Biochemist: The target is a DUF4065 domain-containing protein: MKRVNYEDLVLDLYILRNLNTGGGRKKIAKILFLLEEELLQKNSVGPYYVMKKYPMGPYNNAIKRQLENLSFNGYIKHSNRYWSTSTTEGFIYEIEDLFQEFSWLFNTIDDLIENFGEMNGDDIATYIYSLSSIGSAHKPFDFYEDYEEIINPKKIKNPKQQFLLDDDWYDTLDILLNPKKFLAIKKSLKDCKVGNFTISEESLF

The starting 79-residue minibinder is: MTREELIKDLREVKERYQEQSYSEYVPEVNRLFDEAEEKIKTADEKYFPIIGIYIFHFGMVLSEEKFLIEYLKALIDEI

The predicted pose of the binder on its target:
Amino acid sequence: MKRVNYEDLVLDLYILRNLNTGGGRKKIAKILFLLEEELLQKNSVGPYYVMKKYPMGPYNNAIKRQLENLSFNGYIKHSNRYWSTSTTEGFIYEIEDLFQEFSWLFNTIDDLIENFGEMNGDDIATYIYSLSSIGSAHKPFDFYEDYEEIINPKKIKNPKQQFLLDDDWYDTLDILLNPKKFLAIKKSLKDCKVGNFTISEESLF
Amino acid sequence: MTREELIKDLREVKERYQEQSYSEYVPEVNRLFDEAEEKIKTADEKYFPIIGIYIFHFGMVLSEEKFLIEYLKALIDEI
């Protein structure tokens, strides 16, 4: 069964929602890297972006493609930078129990945004370049080869904590994020409330 | 989130629709967007999160005009 990666989607939306002044692609990518790096130090996994050595710092083009897709589909909006919307707010509100379940992750994100959220991308990059040890190879950014993997979350074995949606959360998000499924369920619940108990879904067998 | 933010976001989705569609459905879709806006102007604040979800879904289905119409009607009826 082919599974959509809702983990990265949720984290991207959560970060953008908490960057009230909006965020450029490079700034969002730096926050995602700092999150993956902090979690790596704890042998834990949050986002699933493979961070590589790009000219502008740790990055992956998948982040750009995801942000463009989220904007195209209406999750967020883009002008000079990416912004959350009332749509993002509604989504975040509806899944707030998820944040309690994974508080180890979302508290880490909150702390990162508190510490780095007001910095521009260049200042965050300067901080990253000053670190003596990053990534799985535990070396400075300058010691990596061009486009070398710095962090590959998929290669972290036996993580202490991992952001992975169980089937119930996956199905909930899939319904919430799929207009046709969402509307079909809304219609089904309305039929039950009106007292029309033909039980059409159960009578199929 | 505020009523003004919801209305602004709804208008932006309507503008995106108007930029891409010139089908026979345009008059009804525009009318329903306007009706949804009027409903949001007086909606109880308890509805604001679900209105945000509906606006999100409108943006996802702009090219499926029959479904967009059904979806707009569902919001109008709920709030």
């Amino acid at each position: 069964m082919k599974r959509v990666n809702y983990e990265d989607l949720v984290l991207d939306l959560y970060i953008l929602r908490n960057l009230n002044t909006g965020g450029g692609r490079k700034k969002i990518a730096k926050i995602l890297f700092l999150l993956e790096e902090e979690l790596l130090q704890k042998n834990s996994v949050g986002p699933y972006y493979v961070m590589k050595k790009y000219p502008m710092g740790p990055y992956n083009n998948a982040i750009k493609r995801q942000l463009e897709n989220l904007s195209f589909n209406g999750y967020i909006k883009h002008s000079n930078r990416y912004w959350s919307t009332s749509t993002t707010e509604g989504f975040i509100y509806e899944i707030e129990d998820l944040f309690q379940e994974f508080s180890w992750l979302f508290n880490t994100i909150d702390d990162l945004i508190e510490n780095f959220g007001e910095m521009n991308g260049d200042d965050i990059a300067t901080y990253i370049y000053s670190l003596s040890s990053i990534g799985s190879a535990h070396k400075p950014f300058d010691f990596y080869e061009d486009y070398e993997e710095i962090i590959n979350p998929k290669k972290i074995k036996n993580p202490k904590q991992q952001f992975l949606l169980d089937d119930d959360w996956y199905d909930t998000l899939d319904i919430l994020l799929n207009p046709k499924k969402f509307l079909a369920i809304k219609k089904s619940l309305k039929d039950c409330k009106v007292g029309n108990f033909t039980i059409s879904e159960e009578s199929l067998f | 989130m505020t009523r003004e933010e919801l209305i602004k976001d709804l208008r932006e989705v309507k503008e995106r629709y108007q930029e891409q569609s010139y089908s026979e459905y345009v008059p009804e879709v525009n009318r329903l967007f306007d009706e949804a806006e009027e409903k949001i102007k007086t909606a109880d604040e308890k509805y604001f999160p679900i209105i945000g979800i509906y606006i999100f879904h409108f943006g996802m289905v702009l090219s499926e005009e029959k479904f967009l119409i059904e979806y707009l009607k569902a919001l109008i009826d709920e709030i």

Where is the site?

Structural biologist: On a mostly helical target surface spanning Asn73 to Lys77, Ser86 to Glu94 and Ile175 to Lys186. All structures and outcomes here are computed, not measured.

Biochemist: Binder His57 hydrogen-bonds to the target's Leu176 backbone and rests against Pro179 and Phe182. Does His57Phe raise, lower or preserve predicted binding?

Structural biologist: It lowers it, leaving no reliable pose. Phenylalanine offers a ring but cannot make that hydrogen bond, which probably matters.

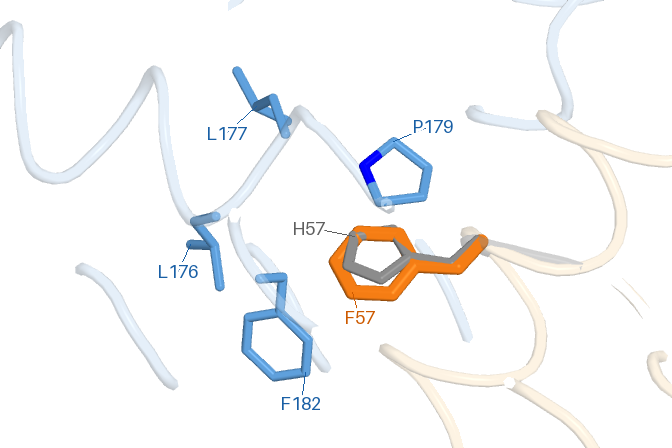
His57Phe overlaid on the earlier pose, old side chain gray, new orange, and target Leu176, Pro179 and Phe182 blue. The close-ups each come from a single predicted structure, whose polar contacts are dashed; the text goes by what most predictions agree on, which may be fewer bonds.

Biochemist: Binder Glu12 and Glu70 pair with target Lys77 and Lys187, while Ile50 meets Phe182. Should Glu12Asp, Ile50Gln and Glu70Phe help?

Structural biologist: No, expect a decline. This candidate's placement is uncertain; disrupted salt bridges or poorer hydrophobic packing could be responsible.

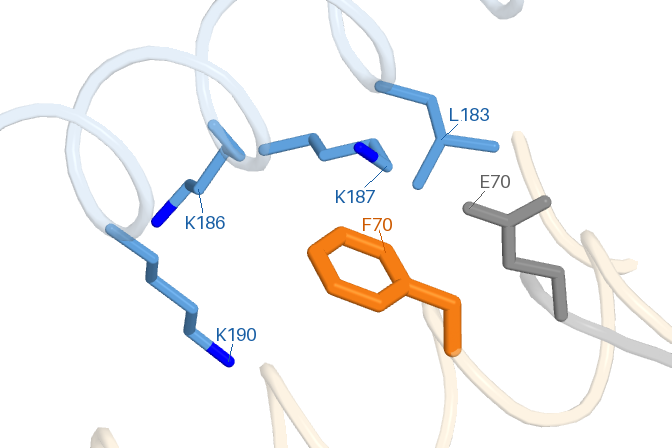
Glu70Phe with target Leu183, Lys186, Lys187 and Lys190.

Biochemist: Binder Tyr71 lies against target Pro179, Phe182 and Leu183. Is predicted binding up, down or flat with Tyr71Ser?

Structural biologist: Sharply up, making this the incumbent, the design subsequent candidates build on. Serine only grazes Leu183. Removing the bulky ring may let neighbouring residues settle better.

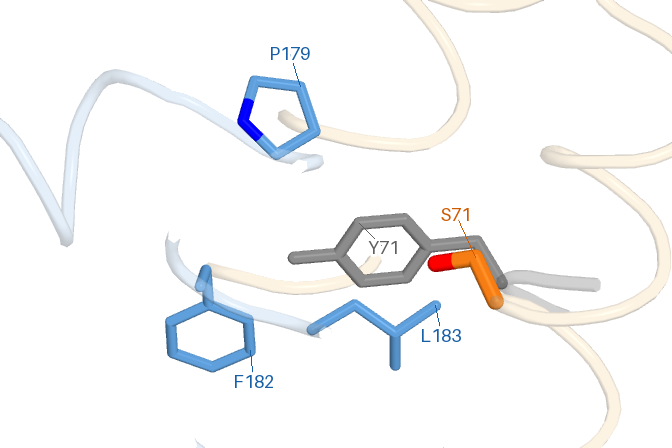
Tyr71Ser with target Pro179, Phe182 and Leu183.

Biochemist: Binder Lys8 sits near target Lys77, Phe67 covers Pro179, Lys180 and Leu183, and Glu78 pairs with Lys186. What would you expect from Lys8Arg, Phe67Pro and Glu78Ile?

Structural biologist: Much weaker predicted binding, without a dependable pose. Proline may distort binder helix 4, and isoleucine cannot form a salt bridge.

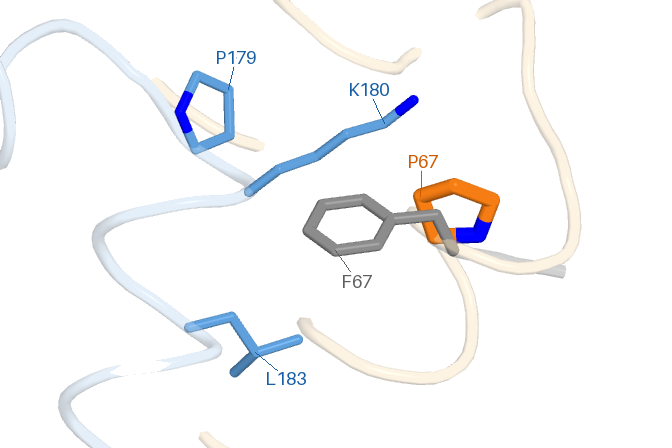
Phe67Pro overlaid on the earlier pose, with target Pro179, Lys180 and Leu183.

Biochemist: Unlike Phe67, binder Lys14 and Val26 lack steady target contacts. How does combining Lys14Arg, Val26Asn and Phe67Leu compare with the incumbent?

Structural biologist: It probably outperforms it, and all three carry forward. Leu67 touches only target Lys180, while binder Met1 gains Tyr93 and Glu12 hydrogen-bonds to Ser86. Less bulk on helix 4 may help again, but no substitution is isolated.

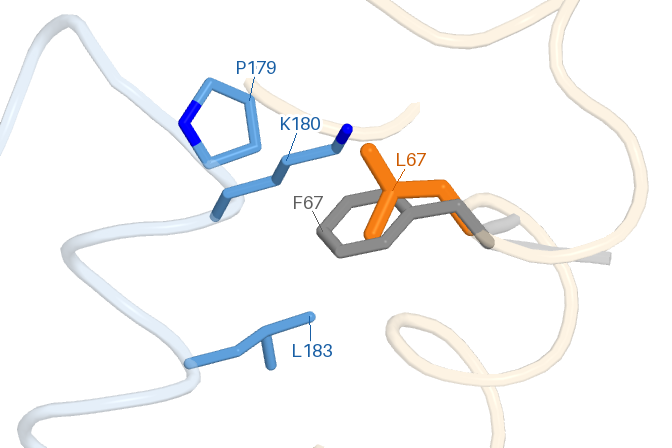
Phe67Leu with target Pro179, Lys180 and Leu183, the old binder overlaid on the new pose.

Biochemist: Binder Pro49 touches target Tyr93; Thr42 has no steady partner. Consider Thr42Lys with Pro49Ser: is predicted binding raised, lowered or preserved?

Structural biologist: Lowered. Ser49 keeps Tyr93, adds target Gly90 and hydrogen-bonds to Glu94, but binder Glu12 loses its bond to Ser86. Proline's rigidity may be worth more than extra contacts.

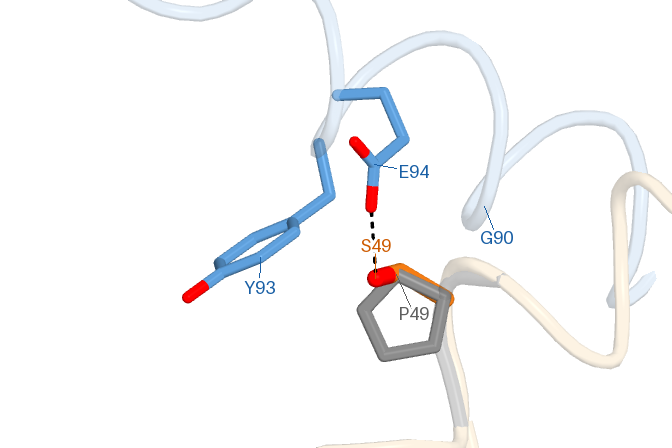
Pro49Ser with target Gly90, Tyr93 and Glu94, the old binder overlaid on the new pose.

Biochemist: Binder Gly52 skims target Gly90, while Ile7 and Arg11 make no lasting contact. Should Ile7Leu, Arg11Lys and Gly52Arg improve things?

Structural biologist: No, expect a steep decline. Arg52 reaches target Gly90 and Tyr93, while binder Phe56 loses Thr88. Arginine may be too large for this close approach.

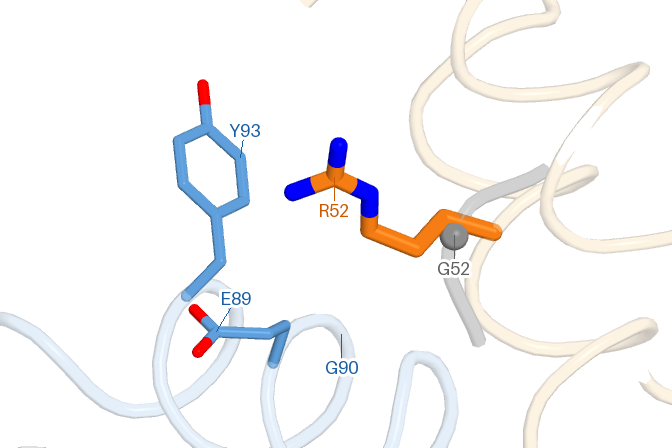
Gly52Arg with target Glu89, Gly90 and Tyr93.

Biochemist: Up, down or flat for Pro49Leu alone, replacing the proline against target Tyr93?

Structural biologist: Down, by prediction. Leucine keeps Tyr93 and adds Glu94. As with serine, more contact brings no benefit, suggesting proline's backbone constraint suits this part of binder helix 3.

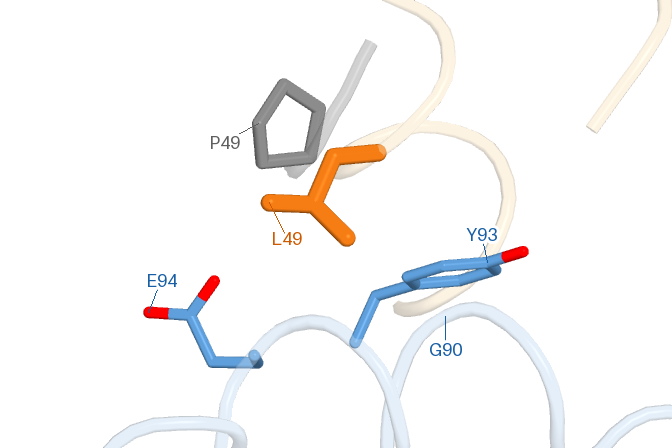
Pro49Leu with target Gly90, Tyr93 and Glu94.

Biochemist: Binder Met1 rests on target Tyr93, and Glu70 and Ser71 brush Leu183. What should Met1Leu, Glu70Ser and Ser71Lys do?

Structural biologist: Greatly weaken predicted binding. No convincing pose emerges, so contacts cannot explain it, though lysine does restore bulk at position 71.

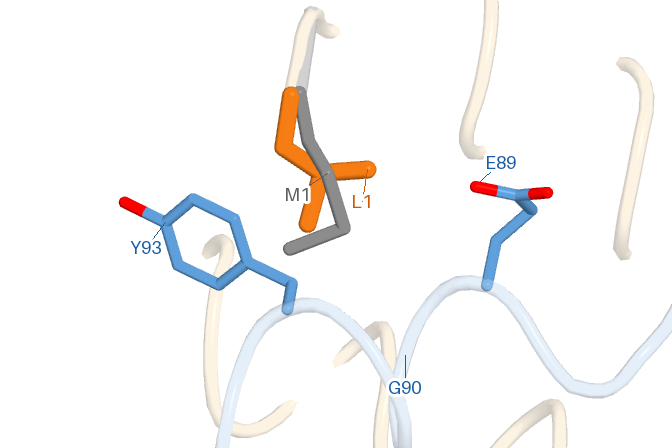
Met1Leu overlaid on the earlier pose, with target Glu89, Gly90 and Tyr93.

Biochemist: Binder Met60 contacts target Tyr75, Leu177 and Pro179; Glu64, in a loop, has no steady partner. How do Met60Ile and Glu64Asp fare?

Structural biologist: The pair probably beats the incumbent, and is kept. Ile60 retains Tyr75 and Pro179, and Asp64 just reaches target Lys180. Either a less flexible hydrophobe or an acid near lysine could help.

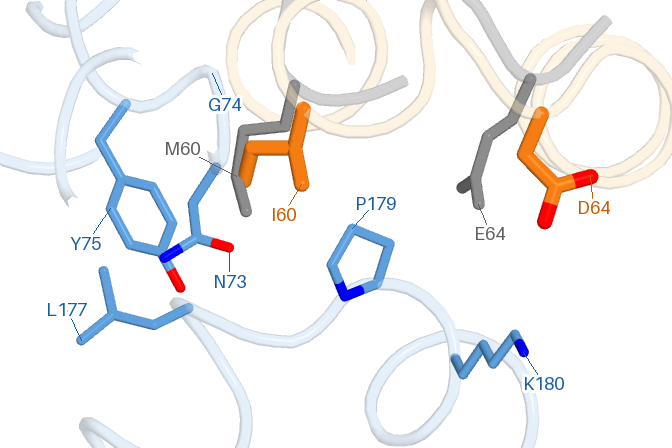
Met60Ile and Glu64Asp with target Tyr75, Leu177, Pro179 and Lys180.

Biochemist: Binder Glu12 bonds to target Ser86, Ile53 meets Glu94, Leu176 and Phe182, and Ser71 grazes Leu183. Do Glu12Asp, Ile53Val and Ser71Leu raise, lower or preserve predicted binding?

Structural biologist: They lower it greatly. Val53 keeps its partners and Leu71 leans on Leu183, but Asp12 loses Ser86, and binder Arg16 loses its hydrogen bond to target Thr87. A shorter acid and renewed bulk could both contribute.

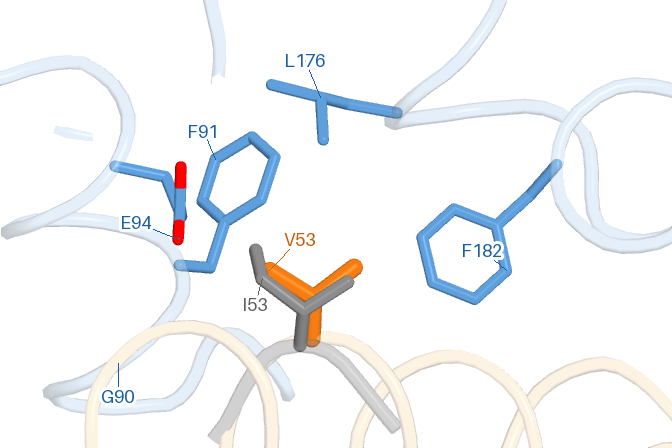
Ile53Val with target Glu94, Leu176 and Phe182.

Biochemist: Should Met1Lys, replacing the methionine on target Tyr93, improve the binder?

Structural biologist: No, expect a decline. Lys1 instead bonds to the target's Ser86 backbone and pairs with Glu89. That apparently fails to repay losing both the Tyr93 packing and binder Arg16's bond.

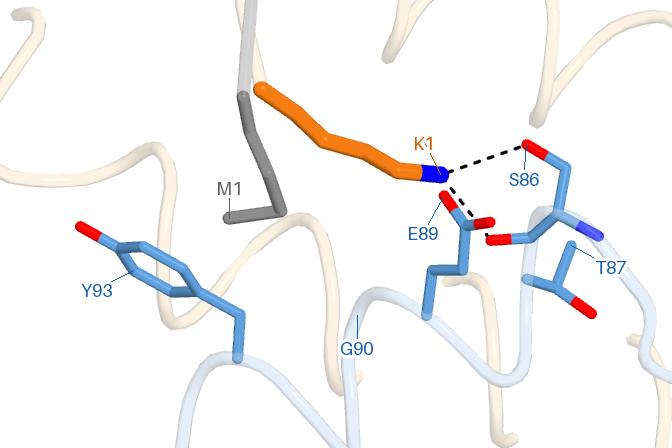
Met1Lys with target Ser86, Glu89 and Tyr93.

Biochemist: Binder Glu12 bonds to target Ser86, and Glu70 now lies against Leu183. Glu12Lys with Glu70Asp: up, down or flat?

Structural biologist: The prediction is down. Both contacts become marginal, and binder Arg16 loses its bond again. Glutamate's reach and hydrogen-bond acceptors may suit these positions better.

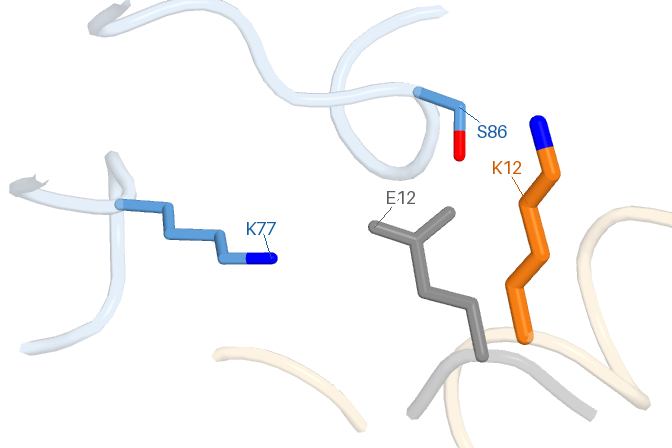
Glu12Lys with target Lys77 and Ser86.

Biochemist: Binder Gly52 skims target Gly90, and Ile60 touches Tyr75 and Pro179. What do you expect of Gly52Ala with Ile60Arg?

Structural biologist: Far weaker modelled binding. The binder shifts, Ala52 meets target Ser86, and Arg60 loses Tyr75. Crowding at 52 or charge on a hydrophobic patch might displace it.

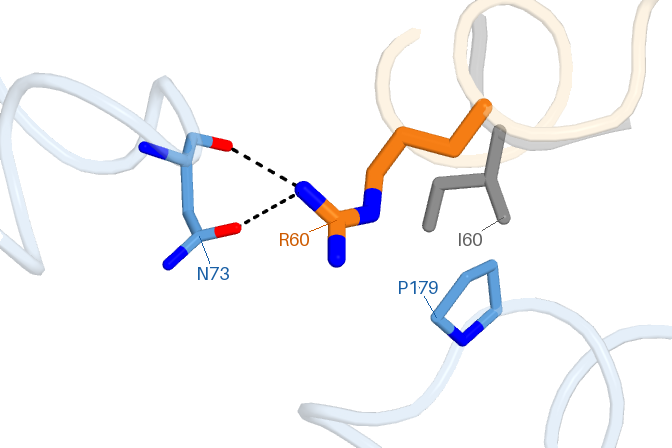
Ile60Arg with target Asn73 and Pro179, the old binder overlaid on the new pose.

Biochemist: Binder Leu67 leans on target Lys180. How does Leu67Pro compare with the incumbent?

Structural biologist: It probably underperforms. The contact disappears, and proline, lacking a backbone amide hydrogen, may unsettle helix 4.

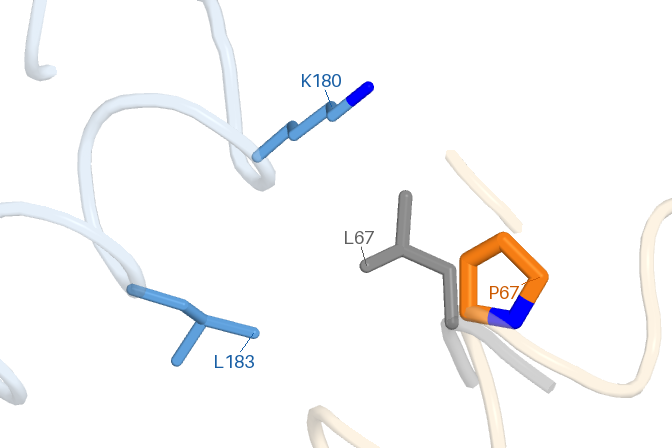
Leu67Pro with target Lys180 and Leu183.

Biochemist: Binder Asp9 brushes target Ser86, Thr87 and Glu89, Asp64 grazes Lys180, and Glu78 pairs with Lys186. Consider Asp9Leu, Asp64Glu and Glu78Leu: does predicted binding rise, fall or hold?

Structural biologist: It falls steeply. Leu9 settles against Ser86, but Glu64 loses Lys180 and Leu78 scarcely reaches Lys186. The missing salt bridge is one plausible cause.

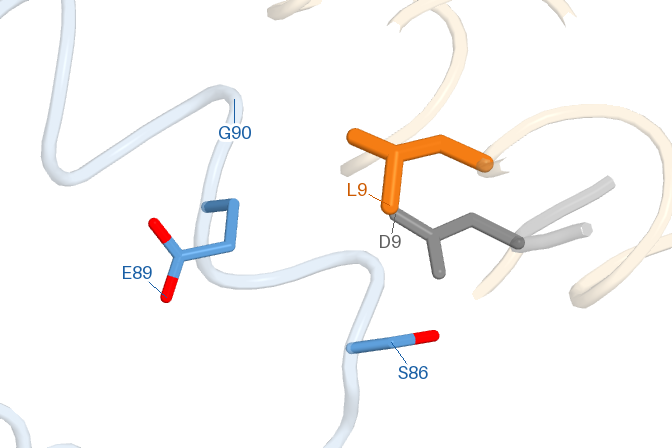
Asp9Leu with target Ser86, Glu89 and Gly90.

Biochemist: Binder Ile60 meets target Tyr75 and Pro179, Leu67 touches Lys180, and Ser71 skims Leu183. Should Ile60Met, Leu67Phe and Ser71Gln help?

Structural biologist: No, expect a decline. Met60 adds target Gly74, Phe67 regains Pro179 and Leu183, and Gln71 bonds to Pro179's backbone. These gains don't explain the result, though crowding might.

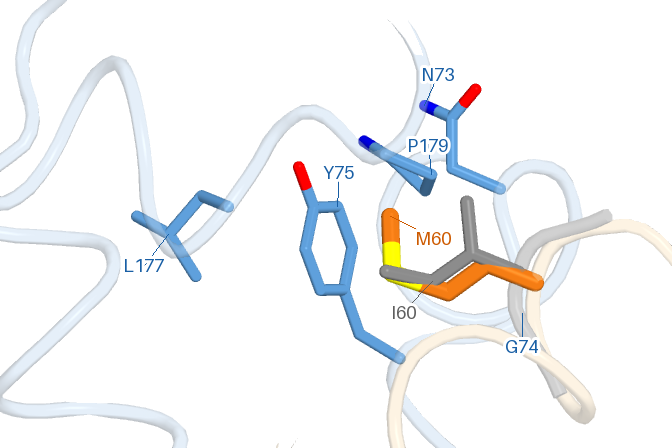
Ile60Met with target Gly74, Tyr75 and Pro179.

Biochemist: Which candidate is best overall?

Structural biologist: The one carrying Lys14Arg, Val26Asn, Met60Ile, Glu64Asp, Phe67Leu and Tyr71Ser. Its interface is confidently modelled, and it is predicted to far outperform the start: MTREELIKDLREVRERYQEQSYSEYNPEVNRLFDEAEEKIKTADEKYFPIIGIYIFHFGIVLSDEKLLIESLKALIDEI

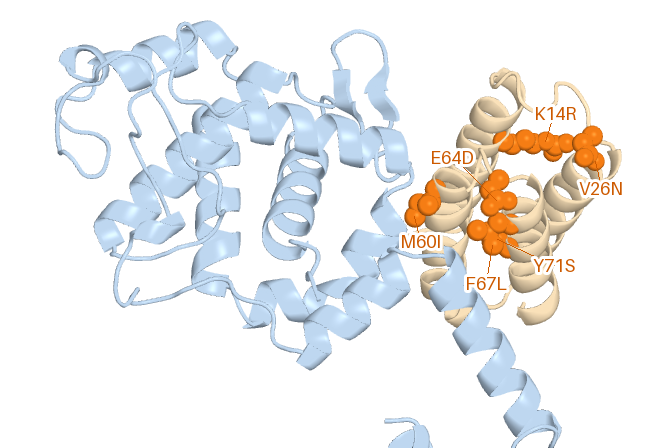
The final complex, target pale blue and binder pale orange, with side chains changed from the start as orange spheres.

Biochemist: What does this target want from a binder?

Structural biologist: The predictions favor a largely hydrophobic helix 3. Binder Ile50, Ile53 and Tyr54 gather around target Phe182, Phe56 meets Tyr75, Phe91 and Leu177, and Ile60 and Val61 cover Pro179. Single substitutions support a hydrogen-bonding histidine at binder position 57, rigid proline at 49, methionine at 1, small serine at 71, and leucine over proline at 67.

Around that core, the favored design keeps polar links from binder Glu12, Arg16 and Glu78 to target Ser86, Thr87 and Lys186, though none is tested alone. The predictions discourage bulk at 71 and, on evidence from combined substitutions only, enlarging Gly52 or putting arginine at 60. Extra contacts alone do not reliably improve a design.